# Antibody edits at a modelled interface with 4-oxalocrotonate tautomerase

The target was a bacterial 4-oxalocrotonate tautomerase, possibly represented here by a single domain. The site comprised a stretch of strand, a helix and the loops adjoining them. The binder was an antibody Fv of 237 residues. All structures and all effects on binding described here came from a predictive model, not from laboratory measurement.

Target sequence: MTTLNITYNGLSTDVPLERETRLTDADVRRIAVELLAPVQTDTFQHYVVDRFHAPGGGERIYLRPKVPFGA

Starting design: VH: QVQLVQSGAEVKKPGSSVKVSCKASGGIFSIFVYSWVRQAPGQGLEWMGGINVDSGTANYAQKFQGRVTITADESTSTAYMELSSLRSEDTAVYYCARGPRISTSRSPYYYYRINIWGQGTTVTVSS VL: QSALTQPASVSASPGQSITISCTGTSSDIGRYDAVSWYQQHPGKAPKLLIFDVSQRPSGVSHRFSGSKSGNTASLTISGLQAEDEADYYCASSASDDSLVFGTGTKVTVL

Predicted structure:
């Protein structure tokens, strides 16, 4: 069981992906484009993809903007 | 380019069933929800139900509970709606539609963002 | 599950603004921000204009704006143009994640 969390426009949302799939970073970015329909299709190319394993074998994937150093 | 292509027009007798197909091209089928919306001649839009492809769970409007079955086939990227026990008042255009499967704290629901619509399928029920 | 209430028709001259009301209950429009608006030209499928009460999808003119107060959502069309002549439907999620459409409003450009 995989959950994708996307942070965009100041909001964060969980997208359940109940089928366990092996999602690449490119897959994650493509999913975000398909779901959020950003004005620029390359919006997520520079977002960070972080992956964490949950207890019980699930995965959480975070797609979020880079935190600027000293911003 | 994403398209929803529906099966062709149908003429049915009262008491029979109709099954309309909706093939999605482009995009990732399972990250969307698919709705069926009908419109009788000269009338407004009426949501019949929809399906969450990821979970396989269908949700039906109370009016149609027991008469409508909504399914999806991920291997063919096709959603289906079957309406049974047809009556003359079921004469309508039946639209397939999809929206992103996104839920937020301000809008914790799936089916209200319908951004892609099929061409519609005319179903005529007459004796 | 009653349809959301809209005026049957609204008309105005080119360049004017119109507002279409959509009234529901505390369990649909009044509960969360799950409100959308659709435009339908004769013989065509509906097109999404507004979601989340006030958000415009990419490619939708800034002349369309949405708001809500209590159990009533509103669509405003400013700078009315001939191509805006169409039927307009609101929609809201209900508490069971079903979708309820409004009764529809015919907009006529005089």
């Amino acid at each position: 069981m995989t959950t994708l969390n996307i942070t965009y426009n100041g909001l964060s949302t969980d997208v359940p992906l109940e089928r366990e799939t092996r999602l690449t970073d490119a897959d994650v970015r493509r999913i975000a484009v398909e779901l959020l329909a950003p004005v620029q299709t390359d919006t997520f190319q520079h977002y960070v993809v972080d992956r964490f394993h949950a207890p019980g074998g699930g995965e959480r994937i975070y797609l979020r903007p880079k935190v600027p150093f000293g911003a | 380019q994403v398209q929803l292509v529906q099966s062709g027009a149908e003429v049915k007798k009262p008491g029979s069933s109709v099954k309309v197909s909706c093939k999605a091209s482009g995009g990732i089928f399972s990250i969307f929800v698919y709705s069926w919306v009908r419109q009788a001649p000269g009338q407004g839009l009426e949501w019949m139900g929809g399906i969450n492809v990821d979970s396989g769970t269908a949700n039906y409007a109370q009016k149609f509970q027991g008469r409508v079955t909504i399914t999806a086939d991920e291997s063919t990227s096709t959603a289906y709606m079957e309406l049974s026990s047809l009556r003359s008042e079921d004469t309508a255009v039946y639209y397939c539609a999809r929206g992103p499967r996104i839920s937020t704290s301000r809008s914790p629901y799936y089916y209200y963002r319908i951004n892609i619509w099929g061409q519609g399928t005319t179903v005529t029920v007459s004796s | 599950q009653s349809a959301l209430t809209q005026p049957a028709s609204v008309s105005a001259s080119p360049g004017q603004s119109i507002t279409i009301s959509c009234t529901g209950t505390s369990s649909d429009i009044g509960r969360y921000d799950a409100v959308s608006w659709y435009q339908q030209h004769p013989g065509k499928a509906p097109k999404l204009l507004i979601f989340d009460v006030s958000q415009r999808p990419s490619g939708v003119s800034h002349r369309f704006s949405g708001s809500k107060s209590g159990n009533t959502a509103s669509l405003t069309i400013s700078g009315l143009q001939a191509e805006d002549e169409a039927d307009y439907y609101c929609a809201s999620s209900a508490s069971d994640d079903s979708l309820v459409f409004g009764t529809g409003t015919k907009v006529t450009v005089l």

Antibody residues are marked HC (heavy chain) or LC (light chain), and unmarked residues belong to the target. Numbering runs sequentially along each chain and follows no antibody scheme. A script chose the edits, and each mutant was made from, and compared with, the best design so far, called the working design.

## CDR-H3 and CDR-H1

The first mutant changed HC tyrosine 110 to asparagine and was a much poorer predicted binder. This CDR-H3 tyrosine had only grazed the target's Pro16, yet the mutant could not be placed on the target with confidence. So slight a contact did not explain so large an effect.

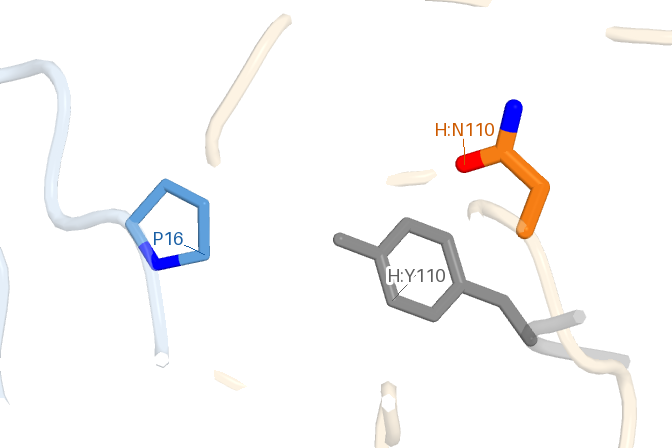
HC tyrosine 110 to asparagine near Pro16, with the mutant laid onto the earlier pose, the old side chain gray, the new one orange and target residues blue. Each close-up shows one of several predicted models, with close polar atoms joined by dashes; only those that persist from model to model count as bonds in the text.

Changing HC isoleucine 102 to proline, in the same loop, was predicted to impair binding severely. The isoleucine had rested against Thr13 on the strand and Leu35 and Leu36 on the helix, and the mutant had no reliable pose. Proline offers less nonpolar reach and restricts the backbone, either of which could have disturbed this bridge.

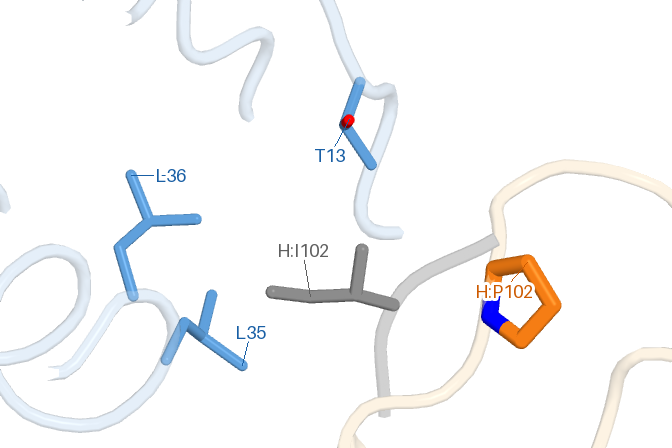
HC isoleucine 102 to proline, with the target's Thr13, Leu35 and Leu36.

Changing HC phenylalanine 32 to tryptophan, in CDR-H1, was computed to be favorable. The phenylalanine had lain against Glu34, whereas the larger indole also reached Leu35, plausibly covering more of the helix's nonpolar surface. The pose shifted as well. HC Val2 met Glu34, HC Ile28 exchanged Arg30 for Asp27, and HC Ile31 left Glu34 and Leu35 while gaining Leu17. This mutant became the working design.

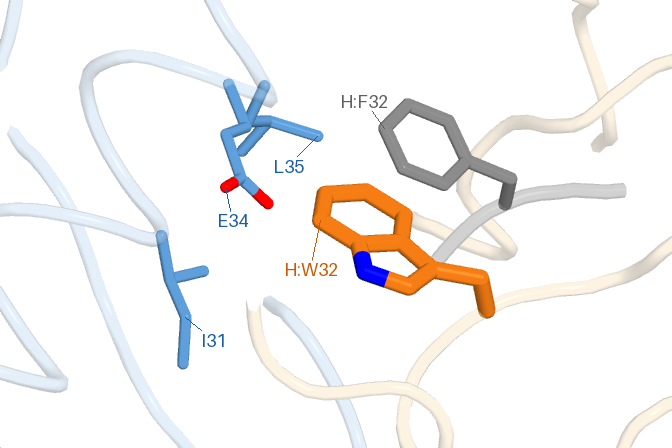
HC phenylalanine 32 to tryptophan, with the target's Ile31, Glu34 and Leu35.

With an edit of HC isoleucine 102 to asparagine, the antibody was far less likely to bind, by the model. In the shifted pose the isoleucine had contacted Thr13, Asp14, Val15 and Leu35, while the mutant yielded no dependable complex. A polar amide was probably a poor substitute for hydrocarbon beside Val15 and Leu35.

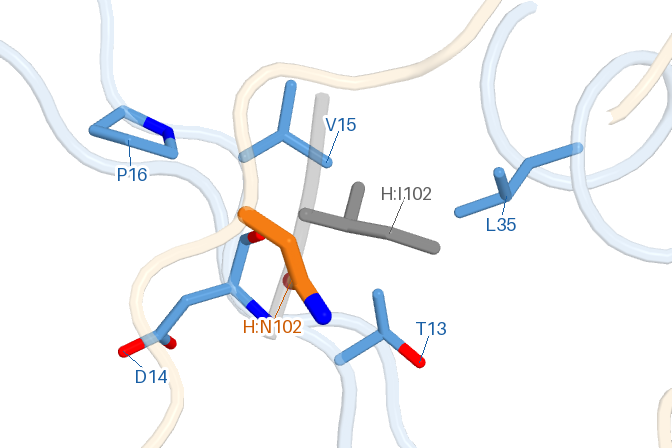
HC isoleucine 102 to asparagine, with the target's Thr13 to Pro16 and Leu35.

## Loops facing the strand and helix

The next mutant combined HC aspartate 54 to tyrosine, HC tyrosine 110 to valine and LC glutamine 55 to histidine, which together were expected to hurt binding. In CDR-H2, the aspartate had touched Leu17 and Glu18 and made hydrogen bonds involving the backbone at Glu18 and Arg19. The tyrosine lay along Pro16, Leu17 and Glu18 and bonded to the Pro16 backbone instead. HC Val110 gave up the contact with Pro16, and in CDR-L2, LC His55 traded a hydrogen bond to Asn9 for one to the Leu36 backbone. Elsewhere, HC Asn115 and LC Ser58 lost bonds to the backbone of Leu35 and Val39, respectively. No single edit could be held responsible.

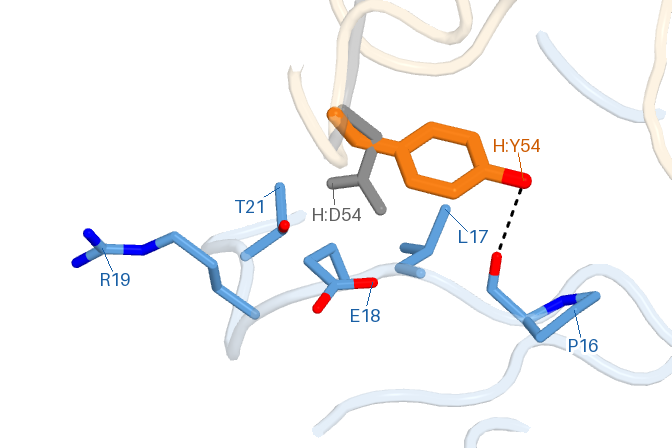
HC aspartate 54 to tyrosine, with the target's Pro16 to Arg19 and Thr21.

Three edits, HC glycine 26 to phenylalanine, HC glycine 27 to alanine and HC isoleucine 102 to leucine, were jointly computed to be highly unfavorable. Both CDR-H1 glycines had skirted Arg30, and the second also brushed Glu34. The model found no convincing pose for the mutant. Replacing glycines can strain a turn, but the altered shape at HC position 102, between strand and helix, might have been enough by itself.

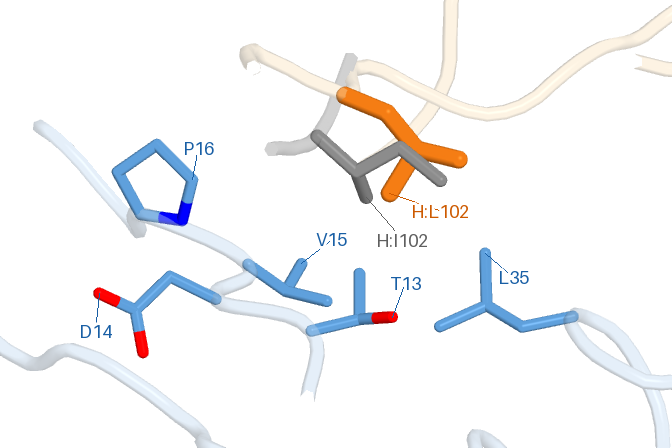
HC isoleucine 102 to leucine, with the target's Thr13 to Pro16 and Leu35.

An edit of HC threonine 104 to proline, in CDR-H3, gave a poorer predicted binder. The threonine had sat against Thr13, whereas the proline only brushed Ser12. HC Ser105 gained hydrogen bonds to Asn5 and Ser12, but HC Arg106 left Leu11 and LC Gln55 lost its bond to Asn9. The rigid ring may have changed how the loop tracked the strand.

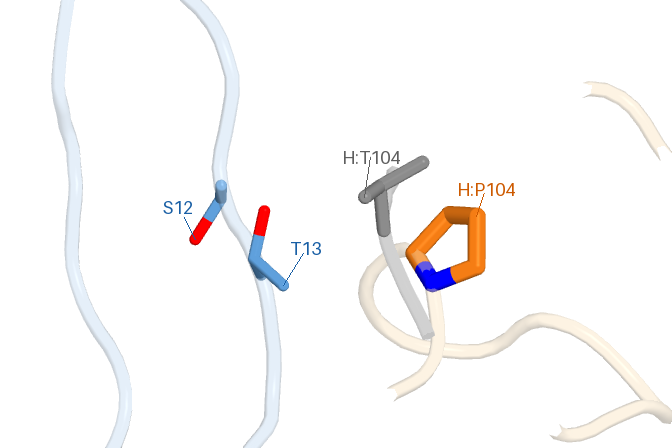
HC threonine 104 to proline, with the target's Ser12 and Thr13.

Changing HC arginine 113 to phenylalanine, later in CDR-H3, was predicted to impair binding. The arginine had donated a hydrogen bond to the backbone of Leu35 at the end of the helix, and the phenyl ring could only lean against that residue. The light chain gained contacts with Leu11, Leu36 and Ala37, but HC Ile102 lost Asp14 and Val15, and HC Ser105 lost a bond to the Ser12 backbone. The helix end appeared to suit a donor better than a nonpolar ring at this position.

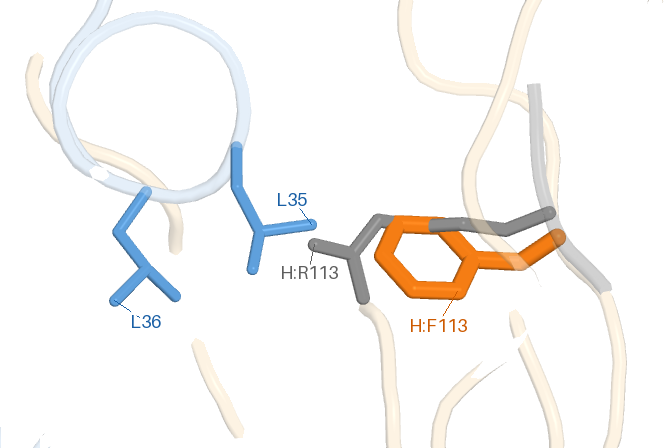
HC arginine 113 to phenylalanine, with the target's Leu35 and Leu36.

A mutant carrying HC isoleucine 31 to leucine, HC arginine 106 to glutamate and HC tyrosine 110 to methionine was much less likely to bind, by the model. The original side chains had contacted, in turn, Leu17 and Ile31, Leu11, and Pro16. No trustworthy pose remained, so the effect of the charge reversal could not be separated from those of the two changes in shape.

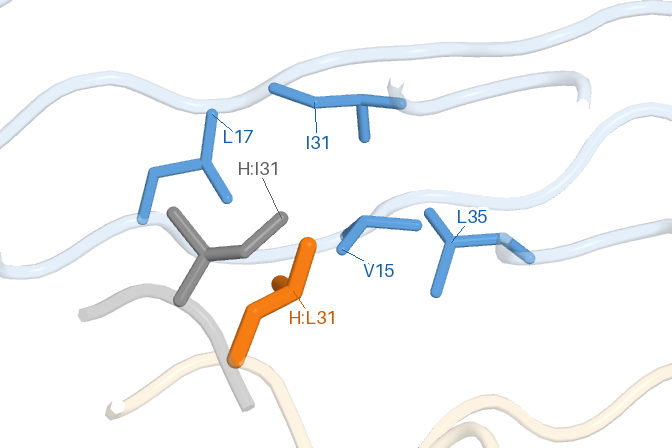
HC isoleucine 31 to leucine, with the target's Val15, Leu17, Ile31 and Leu35.

## The helix end and the strand backbone

Changing LC phenylalanine 51 to tyrosine, in the framework beside CDR-L2, was predicted to improve binding. The ring kept its contact with Leu36, and the added hydroxyl formed a hydrogen bond to that residue's backbone. Carbonyls at the end of a helix often lack partners, so supplying a donor while keeping the ring probably outweighed the loss of the bond from LC Ser58 to the Val39 backbone. The edit was carried into the working design.

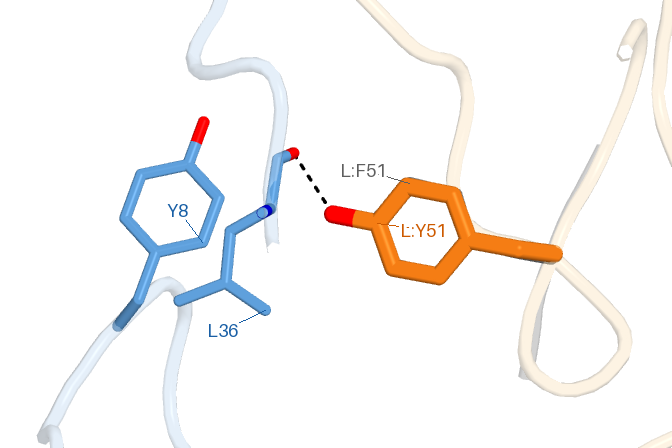
LC phenylalanine 51 to tyrosine, with the target's Tyr8 and Leu36.

The edit of HC serine 103 to aspartate was expected to hurt greatly. This CDR-H3 serine had paired backbone to backbone with Asp14, and the mutant could not be positioned with any certainty. Although such a bond does not directly involve the side chain, it would have held the new carboxylate near the acidic Asp14, making repulsion a reasonable explanation.

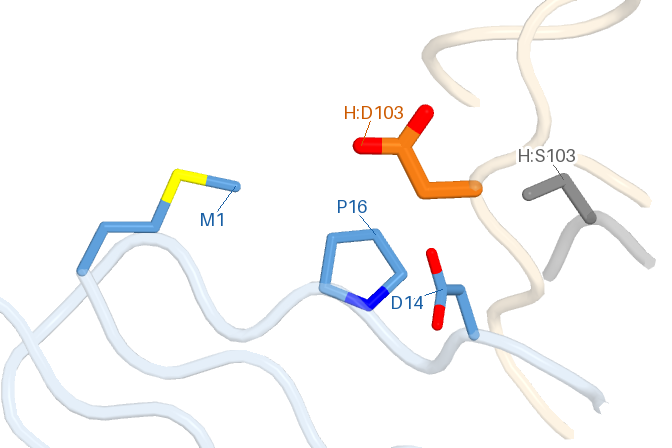
HC serine 103 to aspartate, with the mutant laid onto the earlier pose beside the target's Met1, Asp14 and Pro16.

Combining HC isoleucine 31 to valine, HC aspartate 54 to asparagine and HC tyrosine 110 to valine produced a better predicted binder. HC Val31 retained the contacts with Leu17 and Ile31. HC Asn54 kept the contact with Leu17 and the hydrogen bond to the Glu18 backbone, and added bonds to the Arg19 backbone and Thr21. HC Trp32 also reached Ile31, and HC Ser55 met Glu18. A neutral amide, which can both donate and accept hydrogen bonds, plausibly suited the surroundings of Glu18 better than a carboxylate, although no mutant isolated that edit. HC Val110 made no steady contact, so touching Pro16 from this position was evidently dispensable in this combination. All three edits entered the working design.

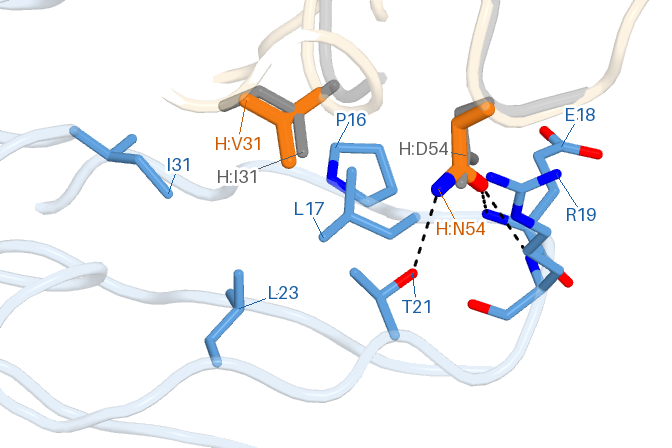
HC aspartate 54 to asparagine and HC isoleucine 31 to valine, with the target's Pro16 to Arg19, Thr21, Leu23 and Ile31.

Changing HC asparagine 115 to tryptophan, near the end of CDR-H3, was computed to be unfavorable. The asparagine had hydrogen-bonded to the backbone of Glu34 and Leu35, whereas the indole rested on Ala37. LC Tyr51 also lost its packing with Leu36, and LC Gln55 its bond to Asn9. The bulky ring seemed unable to replace a compact amide at the helix end and may have displaced its neighbors.

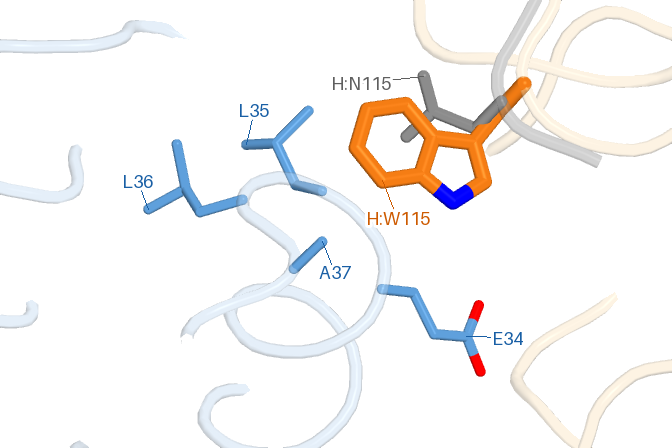
HC asparagine 115 to tryptophan, with the target's Glu34 to Ala37.

## Between the helix and the loop at Glu18

An edit of HC tryptophan 32 to leucine made binding far less likely, by the model. The tryptophan had spanned Ile31, Glu34 and Leu35, of which leucine reached only Glu34. Contacts from HC Val2 to Glu34, HC Asn115 to Leu35 and LC Gln55 to Asn9 disappeared too. Taken with the earlier phenylalanine, this suggested that the helix face called for a broad aromatic surface, beyond mere hydrophobicity.

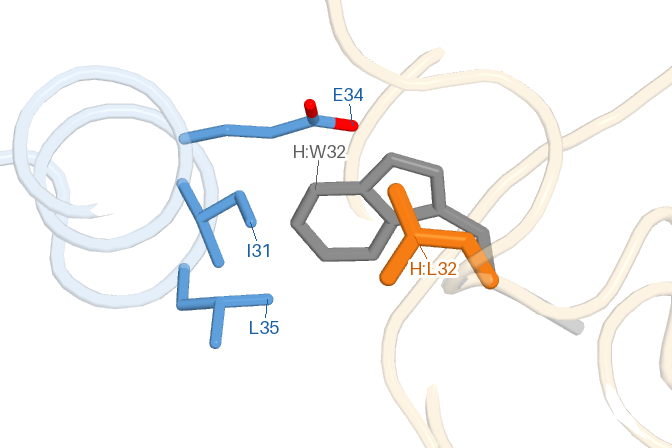
HC tryptophan 32 to leucine, with the target's Ile31, Glu34 and Leu35.

Made alone, HC isoleucine 102 to leucine was predicted to impair binding sharply. Where isoleucine had fitted against Thr13, Asp14, Val15 and Leu35, leucine made only glancing contact with the last two, and LC Gln55 again lost Asn9. Because these side chains are isomers, the difference pointed to shape, with isoleucine's branch at the beta carbon apparently fitting the space between strand and helix. This edit could therefore have accounted for the earlier result in which it accompanied the glycine replacements.

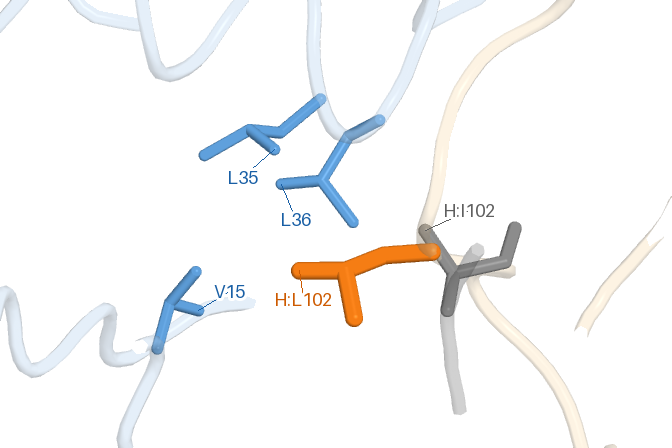
HC isoleucine 102 to leucine, with the earlier binder laid onto the new pose beside the target's Val15, Leu35 and Leu36.

The mutant with HC arginine 101 to histidine, HC serine 105 to glutamate and LC serine 58 to alanine was a far poorer predicted binder. In CDR-H3, the arginine's salt bridge to Glu18 gave way to faint histidine contacts with Asp14, Val15 and Pro16. HC Glu105 kept the main-chain pairing with Ser12 but lost the serine's additional bond to that backbone. In CDR-L2, LC Ala58 lost the backbone bond to Ala37 and only skimmed Pro38 and Val39, and LC Gln55 no longer bonded to Asn9. With every edit removing a polar interaction, their shares could not be distinguished.

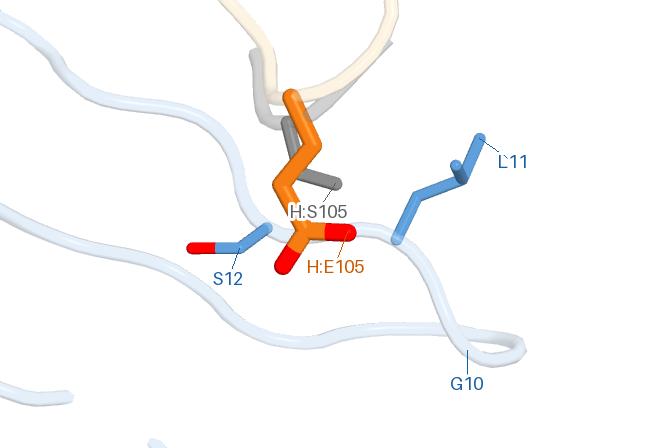
HC serine 105 to glutamate, with the target's Gly10, Leu11 and Ser12.

Changing HC arginine 101 to proline was computed to be strongly unfavorable. The proline touched Val15, but the salt bridge to Glu18 was gone, and the adjacent HC Ile102 lost Asp14, Val15 and Leu35. Both replacements tried at HC position 101 had removed that salt bridge, consistent with a need for a long, positively charged side chain, although proline probably distorted the loop as well.

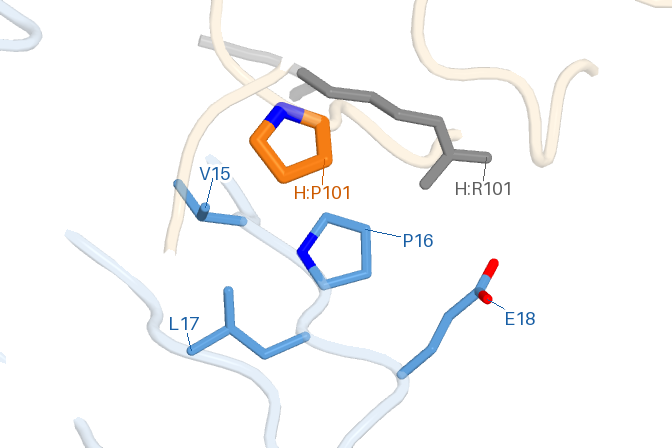
HC arginine 101 to proline, with the target's Val15 to Glu18.

The edit of HC serine 55 to phenylalanine, in CDR-H2, was expected to hurt binding. The serine had touched only Glu18, while the ring extended across Pro16, Leu17 and Glu18. The contacts did not explain the outcome, but they showed that covering more of the target need not improve the prediction.

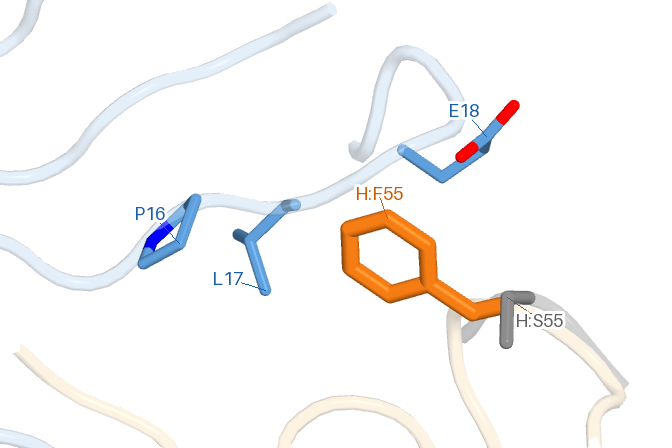
HC serine 55 to phenylalanine, with the target's Pro16, Leu17 and Glu18.

## The interface as a whole

The best design carried HC isoleucine 31 to valine, HC phenylalanine 32 to tryptophan, HC aspartate 54 to asparagine, HC tyrosine 110 to valine and LC phenylalanine 51 to tyrosine. It was a far better predicted binder than the starting design, and its interface was modelled with confidence.

Final design: VH: QVQLVQSGAEVKKPGSSVKVSCKASGGIFSVWVYSWVRQAPGQGLEWMGGINVNSGTANYAQKFQGRVTITADESTSTAYMELSSLRSEDTAVYYCARGPRISTSRSPYVYYRINIWGQGTTVTVSS VL: QSALTQPASVSASPGQSITISCTGTSSDIGRYDAVSWYQQHPGKAPKLLIYDVSQRPSGVSHRFSGSKSGNTASLTISGLQAEDEADYYCASSASDDSLVFGTGTKVTVL

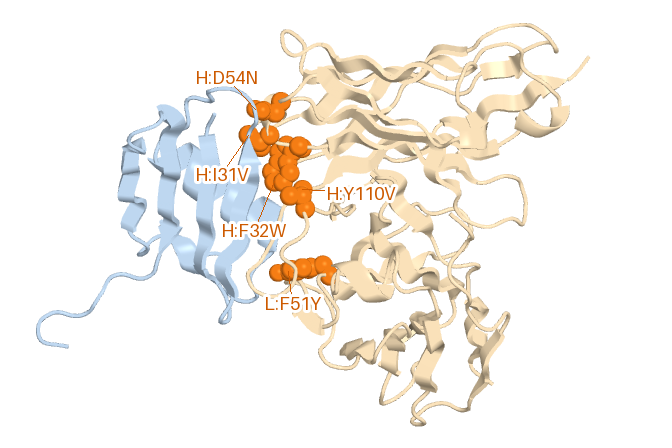
The whole final complex, with the target pale blue, the binder pale orange and the side chains that differ from the start shown as orange spheres.

The predictions favored closely fitted nonpolar side chains against the target's helix and strand, namely tryptophan at HC position 32 over Ile31, Glu34 and Leu35, and isoleucine at HC position 102 between Val15 and Leu35. At the helix end, they favored hydrogen-bond donors to the backbone of Glu34 to Leu36, supplied by HC Arg113, HC Asn115 and LC Tyr51. Along the strand, small polar residues at HC positions 103 to 105 followed Ser12 to Asp14. Around Glu18, the preferred arrangement was a salt bridge from HC Arg101 and a neutral amide at HC position 54, the latter supported only as part of a combined mutant. Salt bridges from HC Glu74 to Arg19 and HC Arg98 to Glu34 were also modelled but never varied.

The predictions argued against proline in the stretch of CDR-H3 that follows the strand, a carboxylate beside Asp14, smaller side chains at HC position 32 and even leucine at HC position 102. They also disfavored asparagine at HC position 110 and large rings in place of the polar side chains at HC positions 55, 113 and 115.